# Editing an antibody Fv against a Fic family protein

The target was a Fic family protein from Pseudomonadota.

Target sequence: MDFSSPLRRCAAAPQIPRLLDVFERDCLAKYMPCRPDLDENLIRAIAVTHVEFILIHPFREGNGRLSRLLADVMAVQAGYVPLDYSSWERNKEAYFAAINQGLNCNYEPMEYWVRQALWT

Starting Fv, with each chain numbered sequentially: VH: QVQLVQSGAEVKKPGSSVKVSCKASGGSFSNSIISWVRQAPGQGLEWMGGILTLSGITNYAQKFQGRVTITADESTSTAYMELSSLRSEDTAVYYCARKQRGNKDDEDDDEVPKGIWGQGTTVTVSS VL: QSALTQPASVSASPGQSITISCTGTSSDILFMELVSWYQQHPGKAPKLLIFDNSIRPSGVSHRFSGSKSGNTASLTISGLQAEDEADYYCSSLGASGHRVFGTGTKVTVL

Predicted complex (target, then binder):
Amino acid sequence: MDFSSPLRRCAAAPQIPRLLDVFERDCLAKYMPCRPDLDENLIRAIAVTHVEFILIHPFREGNGRLSRLLADVMAVQAGYVPLDYSSWERNKEAYFAAINQGLNCNYEPMEYWVRQALWT
Amino acid sequence: QVQLVQSGAEVKKPGSSVKVSCKASGGSFSNSIISWVRQAPGQGLEWMGGILTLSGITNYAQKFQGRVTITADESTSTAYMELSSLRSEDTAVYYCARKQRGNKDDEDDDEVPKGIWGQGTTVTVSS
Amino acid sequence: QSALTQPASVSASPGQSITISCTGTSSDILFMELVSWYQQHPGKAPKLLIFDNSIRPSGVSHRFSGSKSGNTASLTISGLQAEDEADYYCSSLGASGHRVFGTGTKVTVL
């Protein structure tokens, strides 16, 4: 399921290359590889990375699947297991609200959903 | 069909340790979260911690940090909870509970019921 | 220590409906997004009644319903029966990722 579809905000196509450069610098280079010594911040790293990728929305389709694949890679690199997204699917409205909170750099709501996917 | 079977009741002296086992029967242990919850006589439920069975990563309640060790052995489908430096207030029934995650060897679709609990293990700490 | 607050006891006659509240403290309000409810008869392990605030697992009676408004979750038992006499607990993940149980409610059927 592409969780990014109901979102009304996508980056304009000309901005995408620059936004991906910022994303690589500020998320991927900062948080990855997710090593066990990053465990205290893993949930934050996944939440920020997941939200920022979705907000960029760089592809016509598959952005939700790619963002979840990236989250799973981060969890496994840190020694965890792939996330269980079933609670996100059952609670889509709150999940999308958590994505939108990233517009104000508030990642705490998404951290909650990452914790649910990891530990419940 | 799927069950969690815990080890039998134990009587312990203060200062000793106890190790309770929790075996999944019916082949549903892999990629699970096993949680340990205790209940003192006449008291409510108290979460002690949990383990991701595939990776072995644990999360412990602060109250038990330093005294509790939770482990899992995928080869025997068994989780363990060990509580050290026992005191009389550790007298309780200790439960394990399991949530199955993600990819399942049954593969068909249908889900193992969520929230499966063991029968409980009574630990009595008395001098 | 953070806890989800429940009334200590609730009683009603057979056939009536009761509602049990579960409220997070101010420091833990953010983890009240998804709540589970458990039923426990004396001497037995808890049984899951509700997860994700309002979803019943298969095999759980439709007499049990859950809801959430703000930082308060509620379990409603309609058509109260003698076998509903038990202890009831709410639960959720706390802000630190630790699971928290409510204080528990003893339901008595008069």

All structures and outcomes here were predicted by computation rather than measured, and real binding may differ.

## Step 1: VH G50→Y / S55→Y / N59→V / R101→V

With these four edits, the Fv ranked lower than the starting design, which remained the working design. VH G50 had grazed target W119, VH N59 had packed against the same tryptophan, and VH S55 had rested on target Y80. VH R101 had hydrogen-bonded to the backbone of target P82 and A117, which a valine side chain cannot do. The variant had no reliable pose, and the loss could not be assigned to any one edit.

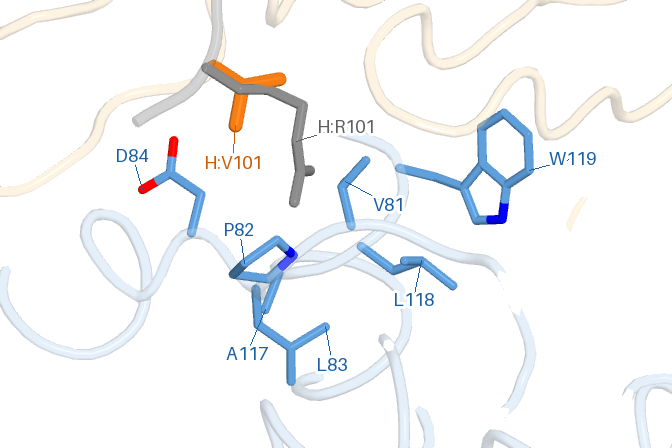
VH R101→V is overlaid on the earlier pose near target P82 and A117, with the old side chain gray, the new one orange and target residues blue. Only one of the repeated predictions is pictured each time, with dashes for its possible hydrogen bonds; the description keeps to bonds found in a majority of the models.

## Step 2: VH G50→E / R101→Q / VL L34→F / S96→V

Predicted binding was reduced by this combination, and it was discarded. VL L34 had packed against target Y112, W113 and Q116, with its backbone hydrogen-bonded to Y112. VH G50 and VL S96 had only brushed target W119 and R115, respectively. No convincing pose emerged. Phenylalanine may have crowded the leucine's site, or glutamine may have lacked the reach and charge of VH R101.

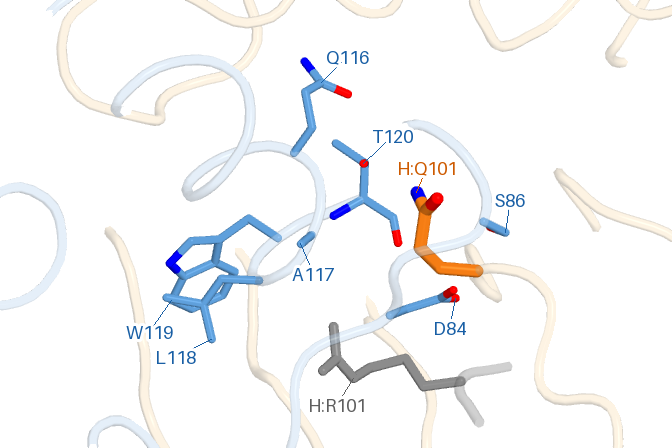
VH R101→Q is superimposed on the earlier pose beside target D84, A117 and T120.

## Step 3: VL D52→Y

The modelled interface deteriorated on this single edit. VL D52, in CDR-L2, had formed a salt bridge with target R90 and a hydrogen bond with target N91. The tyrosine variant could not be placed with confidence, plausibly because a bulky neutral ring was a poor substitute for a compact carboxylate facing an arginine. The aspartate was kept.

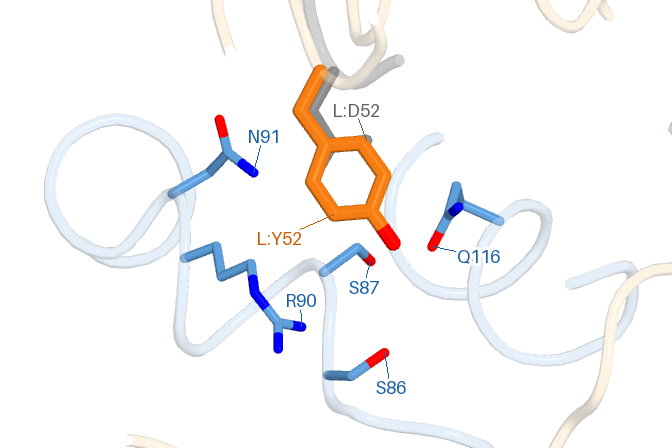
VL D52→Y is shown with target R90 and N91.

## Step 4: VH L52→I / N103→T

This pair came out behind in the prediction and was dropped. VH L52, in CDR-H2, had packed against target Y80 and W119, whereas VH N103 had no stable contact. Isoleucine is similarly hydrophobic but branches closer to the backbone, which may have spoiled the fit. With the pose uncertain, an effect of the threonine on CDR-H3 was also possible.

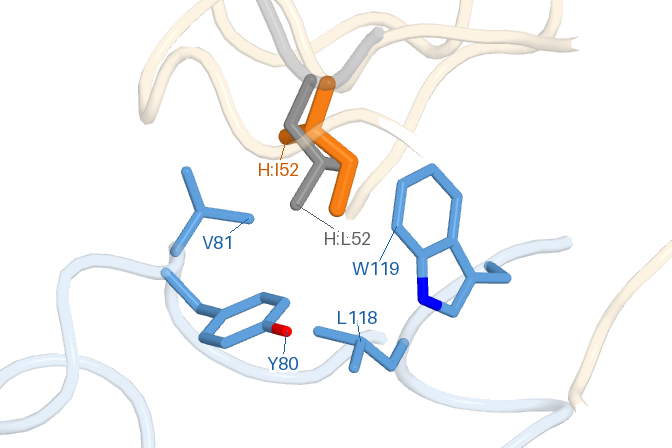
VH L52→I is laid over the earlier pose near target Y80 and W119.

## Step 5: VH I33→Y

Predicted affinity fell with tyrosine at this CDR-H1 position, so isoleucine stayed. VH I33 had packed against target W119 and T120, at the end of the target chain. The variant yielded no dependable pose, suggesting that the site suited a compact aliphatic group better than a long aromatic one.

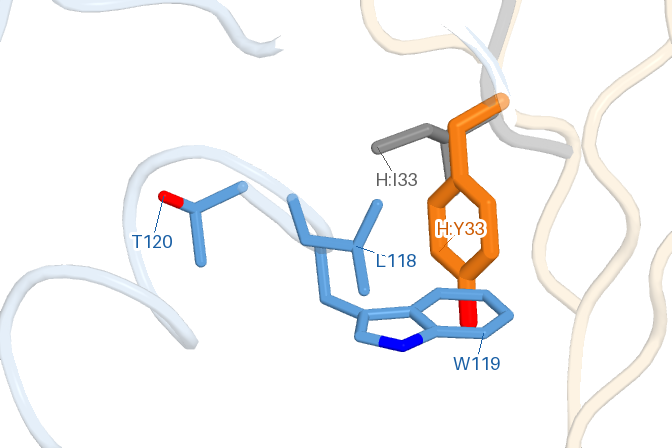
VH I33→Y appears on the earlier pose beside target W119 and T120.

## Step 6: VH I33→F / VL L30→D / L93→R / G97→F

Together, these edits ranked lower than the working design and were set aside. VH I33 was again replaced by a ring. VL L93 had packed against target R115, Q116 and T120, so arginine there risked bringing like charges together. VL G97 had lightly touched target R115, and VL L30 had skimmed target E108 and Y112. Crowding and charge repulsion were both plausible, but no trustworthy pose was available to distinguish them.

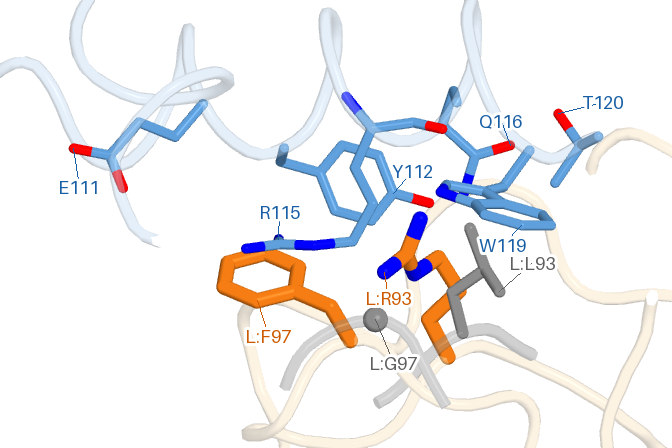
VL L93→R / G97→F are overlaid on the earlier pose near target R115, Q116, W119 and T120.

## Step 7: VH S55→E

Glutamate here reduced predicted binding and was not adopted. VH S55 had lain against target Y80, and the variant's position on the target was unresolved. A longer, charged side chain may have been hard to accommodate against that aromatic ring.

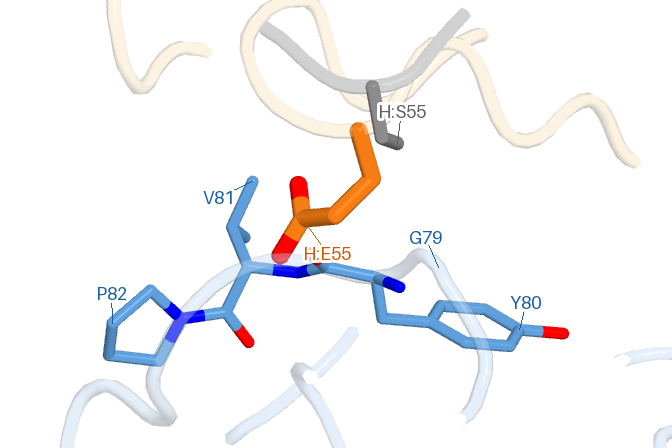
VH S55→E is superimposed on the earlier pose next to target Y80.

## Step 8: VH E107→D

The aspartate variant came out behind in the prediction, leaving the working design as it was. VH E107, in CDR-H3, had no lasting contact with the target, yet shortening it left no well-defined pose. The contacts did not explain this. The starting pose may simply have been fragile, a reason for caution in interpreting the earlier losses.

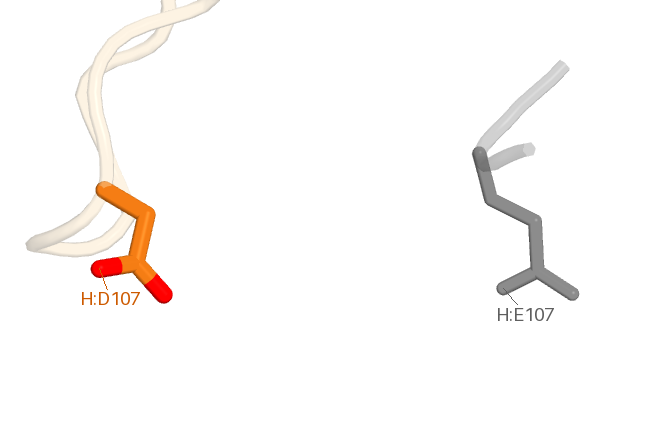
VH E107→D is laid over the earlier pose, with no target residue close enough to be drawn.

## Step 9: VH R101→G

The modelled interface deteriorated with glycine, and arginine was retained. VH R101 had hydrogen-bonded to the backbone of target P82 and A117; without it, the complex could not be modelled confidently. Unlike the valine and glutamine edits, this one stood alone. It supported a role for the long guanidinium-tipped side chain, although glycine could also have loosened the loop.

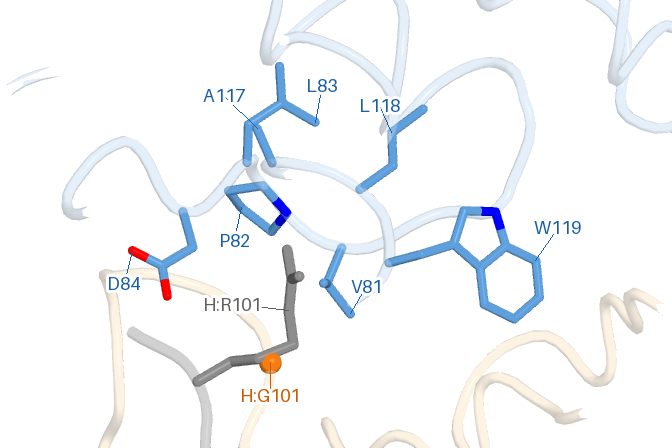
VH R101→G is shown with target P82, D84 and A117.

## Step 10: VH N31→G / S55→G

Predicted affinity fell for this pair, which was not carried forward. VH N31 had been in marginal contact with target V81, and VH S55 had packed on target Y80. The new pose was unreliable. Tyrosine, glutamate and glycine at VH 55 had now all appeared in lower-ranked variants, hinting at a preference for serine's size, though only glutamate was tested alone.

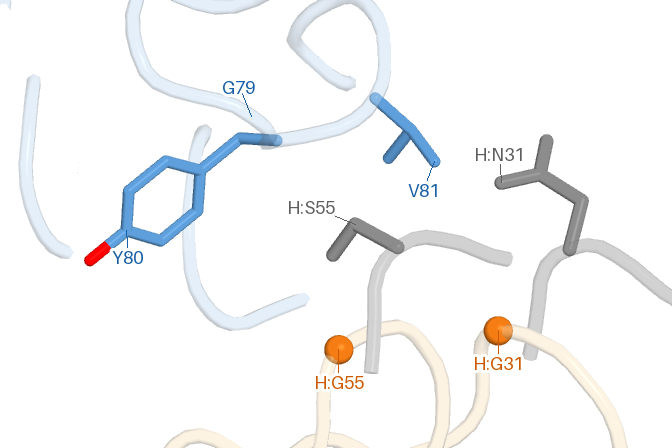
VH N31→G / S55→G are shown near target G79, Y80 and V81.

## Step 11: VL A95→S

Serine at this CDR-L3 position ranked lower, so alanine remained. VL A95 had hydrogen-bonded to target R115 through its backbone, a bond that serine could in principle also make. The variant nevertheless had no clear pose, and the contacts offered no explanation.

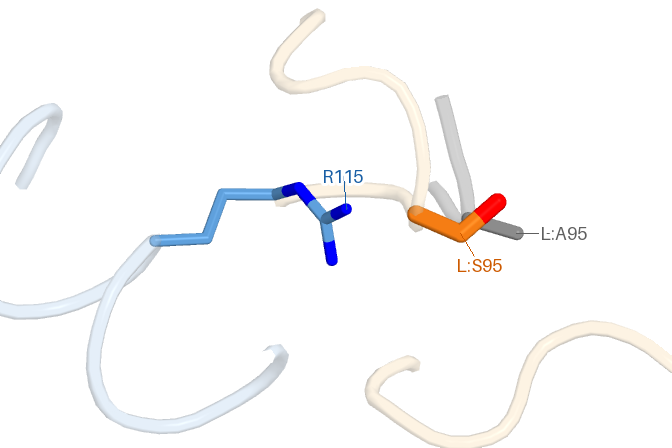
VL A95→S appears on the earlier pose beside target R115.

## Step 12: VH I57→R / VL G94→S

Predicted binding was greatly improved by this pair, which gave a new working design. VH I57 had packed against target G79 and Y80. VH R57 kept the Y80 contact, reached target P36, formed a salt bridge with target D39 and hydrogen-bonded to the backbone of target A78. Arginine can pack with its hydrocarbon stem while its charged tip finds polar partners, which seemed to suit this site.

VL S94 made no steady contact, whereas the glycine had grazed target R115. Elsewhere, VH R101 gained a hydrogen bond to the backbone of target T120. The contacts pointed toward the new arginine, but neither edit was tested alone.

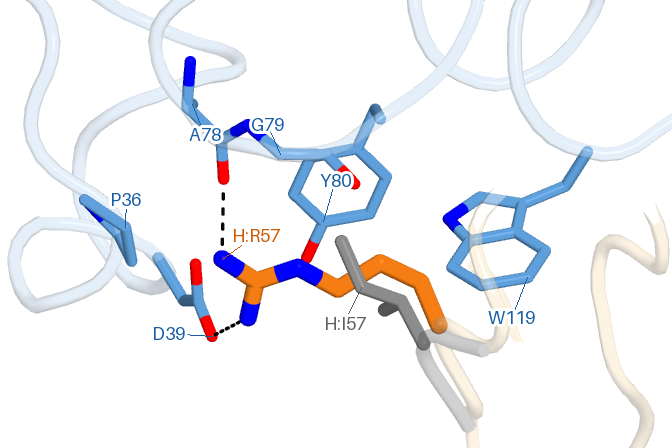
VH I57→R is shown with target P36, D39, A78 and Y80.

## Step 13: VH L54→I / R101→K / D109→G / VL L93→I

These edits came out far behind the new working design in the prediction and were discarded. VH R101 had by then been hydrogen-bonded to the backbone of target P82, A117, L118 and T120. Lysine preserves the charge but lacks arginine's broad array of hydrogen-bond donors. VH L54 had packed on target V81, and VL L93 on target Q116 and T120, while VH D109 had no stable contact. No credible pose remained. Loss of the arginine was a plausible cause, though the altered leucine packing could also have contributed.

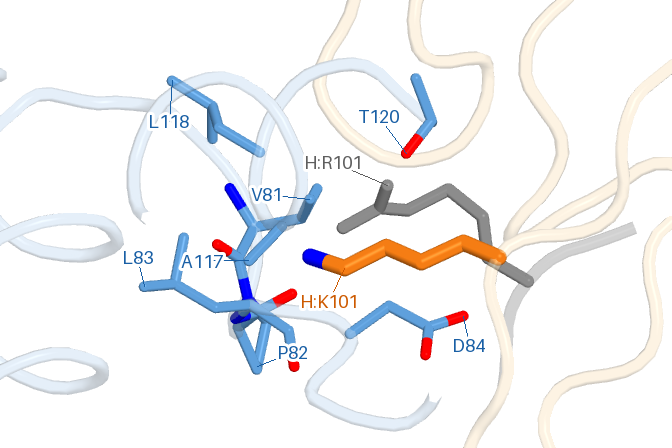
VH R101→K is overlaid on the earlier pose near target P82, A117, L118 and T120.

## Step 14: VL G97→S

The modelled interface improved with this edit, and it joined the working design. VL G97 had only brushed target R115, whereas serine packed against both R115 and target W119. Contacts of VH L52 with target Y80 and of VL L93 with target Q116 were lost. A small side chain apparently filled spare room; the much larger phenylalanine in step 6 may have exceeded it, but that variant had other edits and a different background.

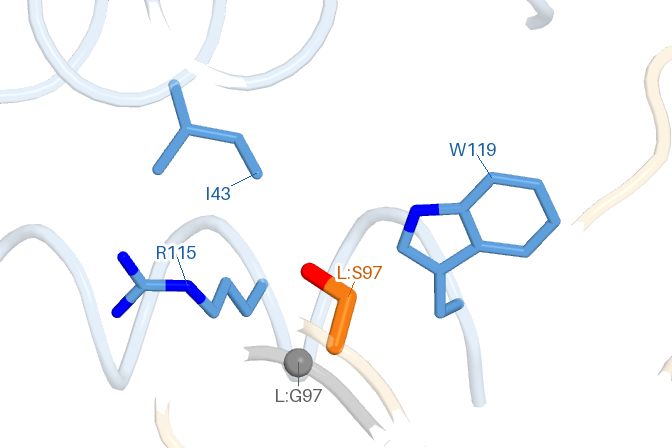
VL G97→S is shown with target I43, R115 and W119.

## Step 15: VH G102→K / K104→M / E111→N / VL L30→G

Predicted affinity rose, and all four edits were carried forward. VH K104 had made only glancing contact with target S86 and E89, but methionine packed against target R68, L69 and Y85. A flexible, uncharged side chain plausibly suited that partly hydrophobic patch better than a lysine would beside R68.

VH K102 preserved the glycine's backbone hydrogen bond to target D84, and VH N111 came into light contact with target R90. VL 30 had no steady contact before or after, while neighbouring VL F31 lost its packing on target E108. The methionine offered the clearest explanation, but its contribution was not isolated.

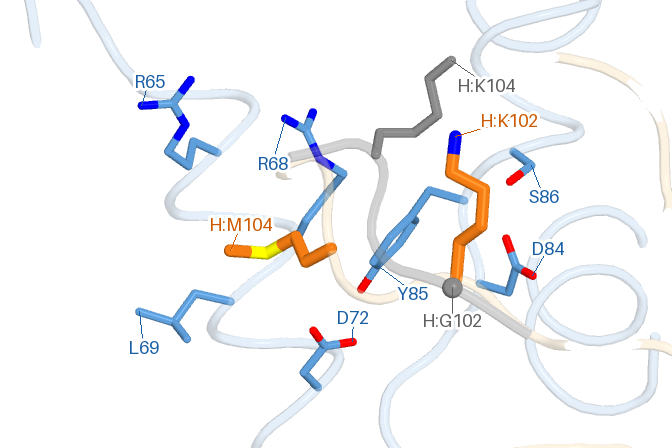
VH G102→K / K104→M are shown near target R68, L69, D84 and Y85, with the old binder laid onto the new pose.

## The final design

The best design carried VH I57→R / G102→K / K104→M / E111→N and VL L30→G / G94→S / G97→S. It ranked far higher than the start, with a confidently predicted interface.

Final Fv: VH: QVQLVQSGAEVKKPGSSVKVSCKASGGSFSNSIISWVRQAPGQGLEWMGGILTLSGRTNYAQKFQGRVTITADESTSTAYMELSSLRSEDTAVYYCARKQRKNMDDEDDDNVPKGIWGQGTTVTVSS VL: QSALTQPASVSASPGQSITISCTGTSSDIGFMELVSWYQQHPGKAPKLLIFDNSIRPSGVSHRFSGSKSGNTASLTISGLQAEDEADYYCSSLSASSHRVFGTGTKVTVL

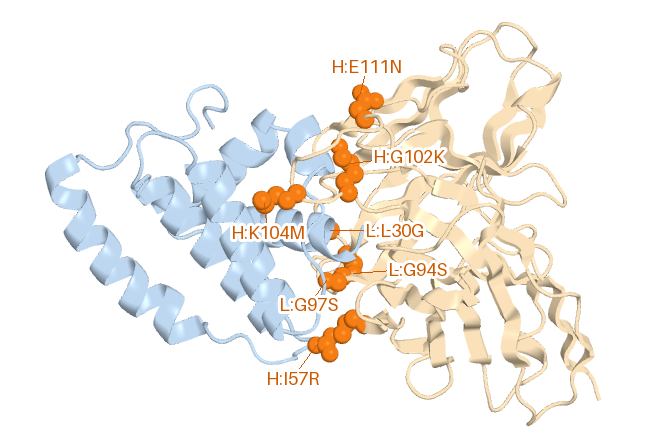
The whole final complex has the target in pale blue, the binder in pale orange and side chains that differ from the start as orange spheres.

## What this target wants from a binder

The predictions favored close packing around target W119, supplied by VH I33, L52, R57 and N59 and by the small VL S97. Nearby, VH L54 covered target V81 and VH S55 met target Y80. VL L34 and L93 lay along the helix bearing target Y112 to Q116, and VH M104 added nonpolar packing at target R68, L69 and Y85.

Exposed target backbone appeared to suit arginine: VH R101 bonded to P82, A117, L118 and T120, and VH R57 to A78, although its salt bridge to target D39 did not persist in the final model. Complementary charges paired VL D52 with target R90 and VH K99 with target D84.

The predictions argued against removing VH R101 or VL D52, placing an aromatic ring at VH 33, or putting glutamate at VH 55. Even conservative swaps could rank lower, so the favored approach was to preserve the central contacts and extend them with side chains matched to the neighbouring surface.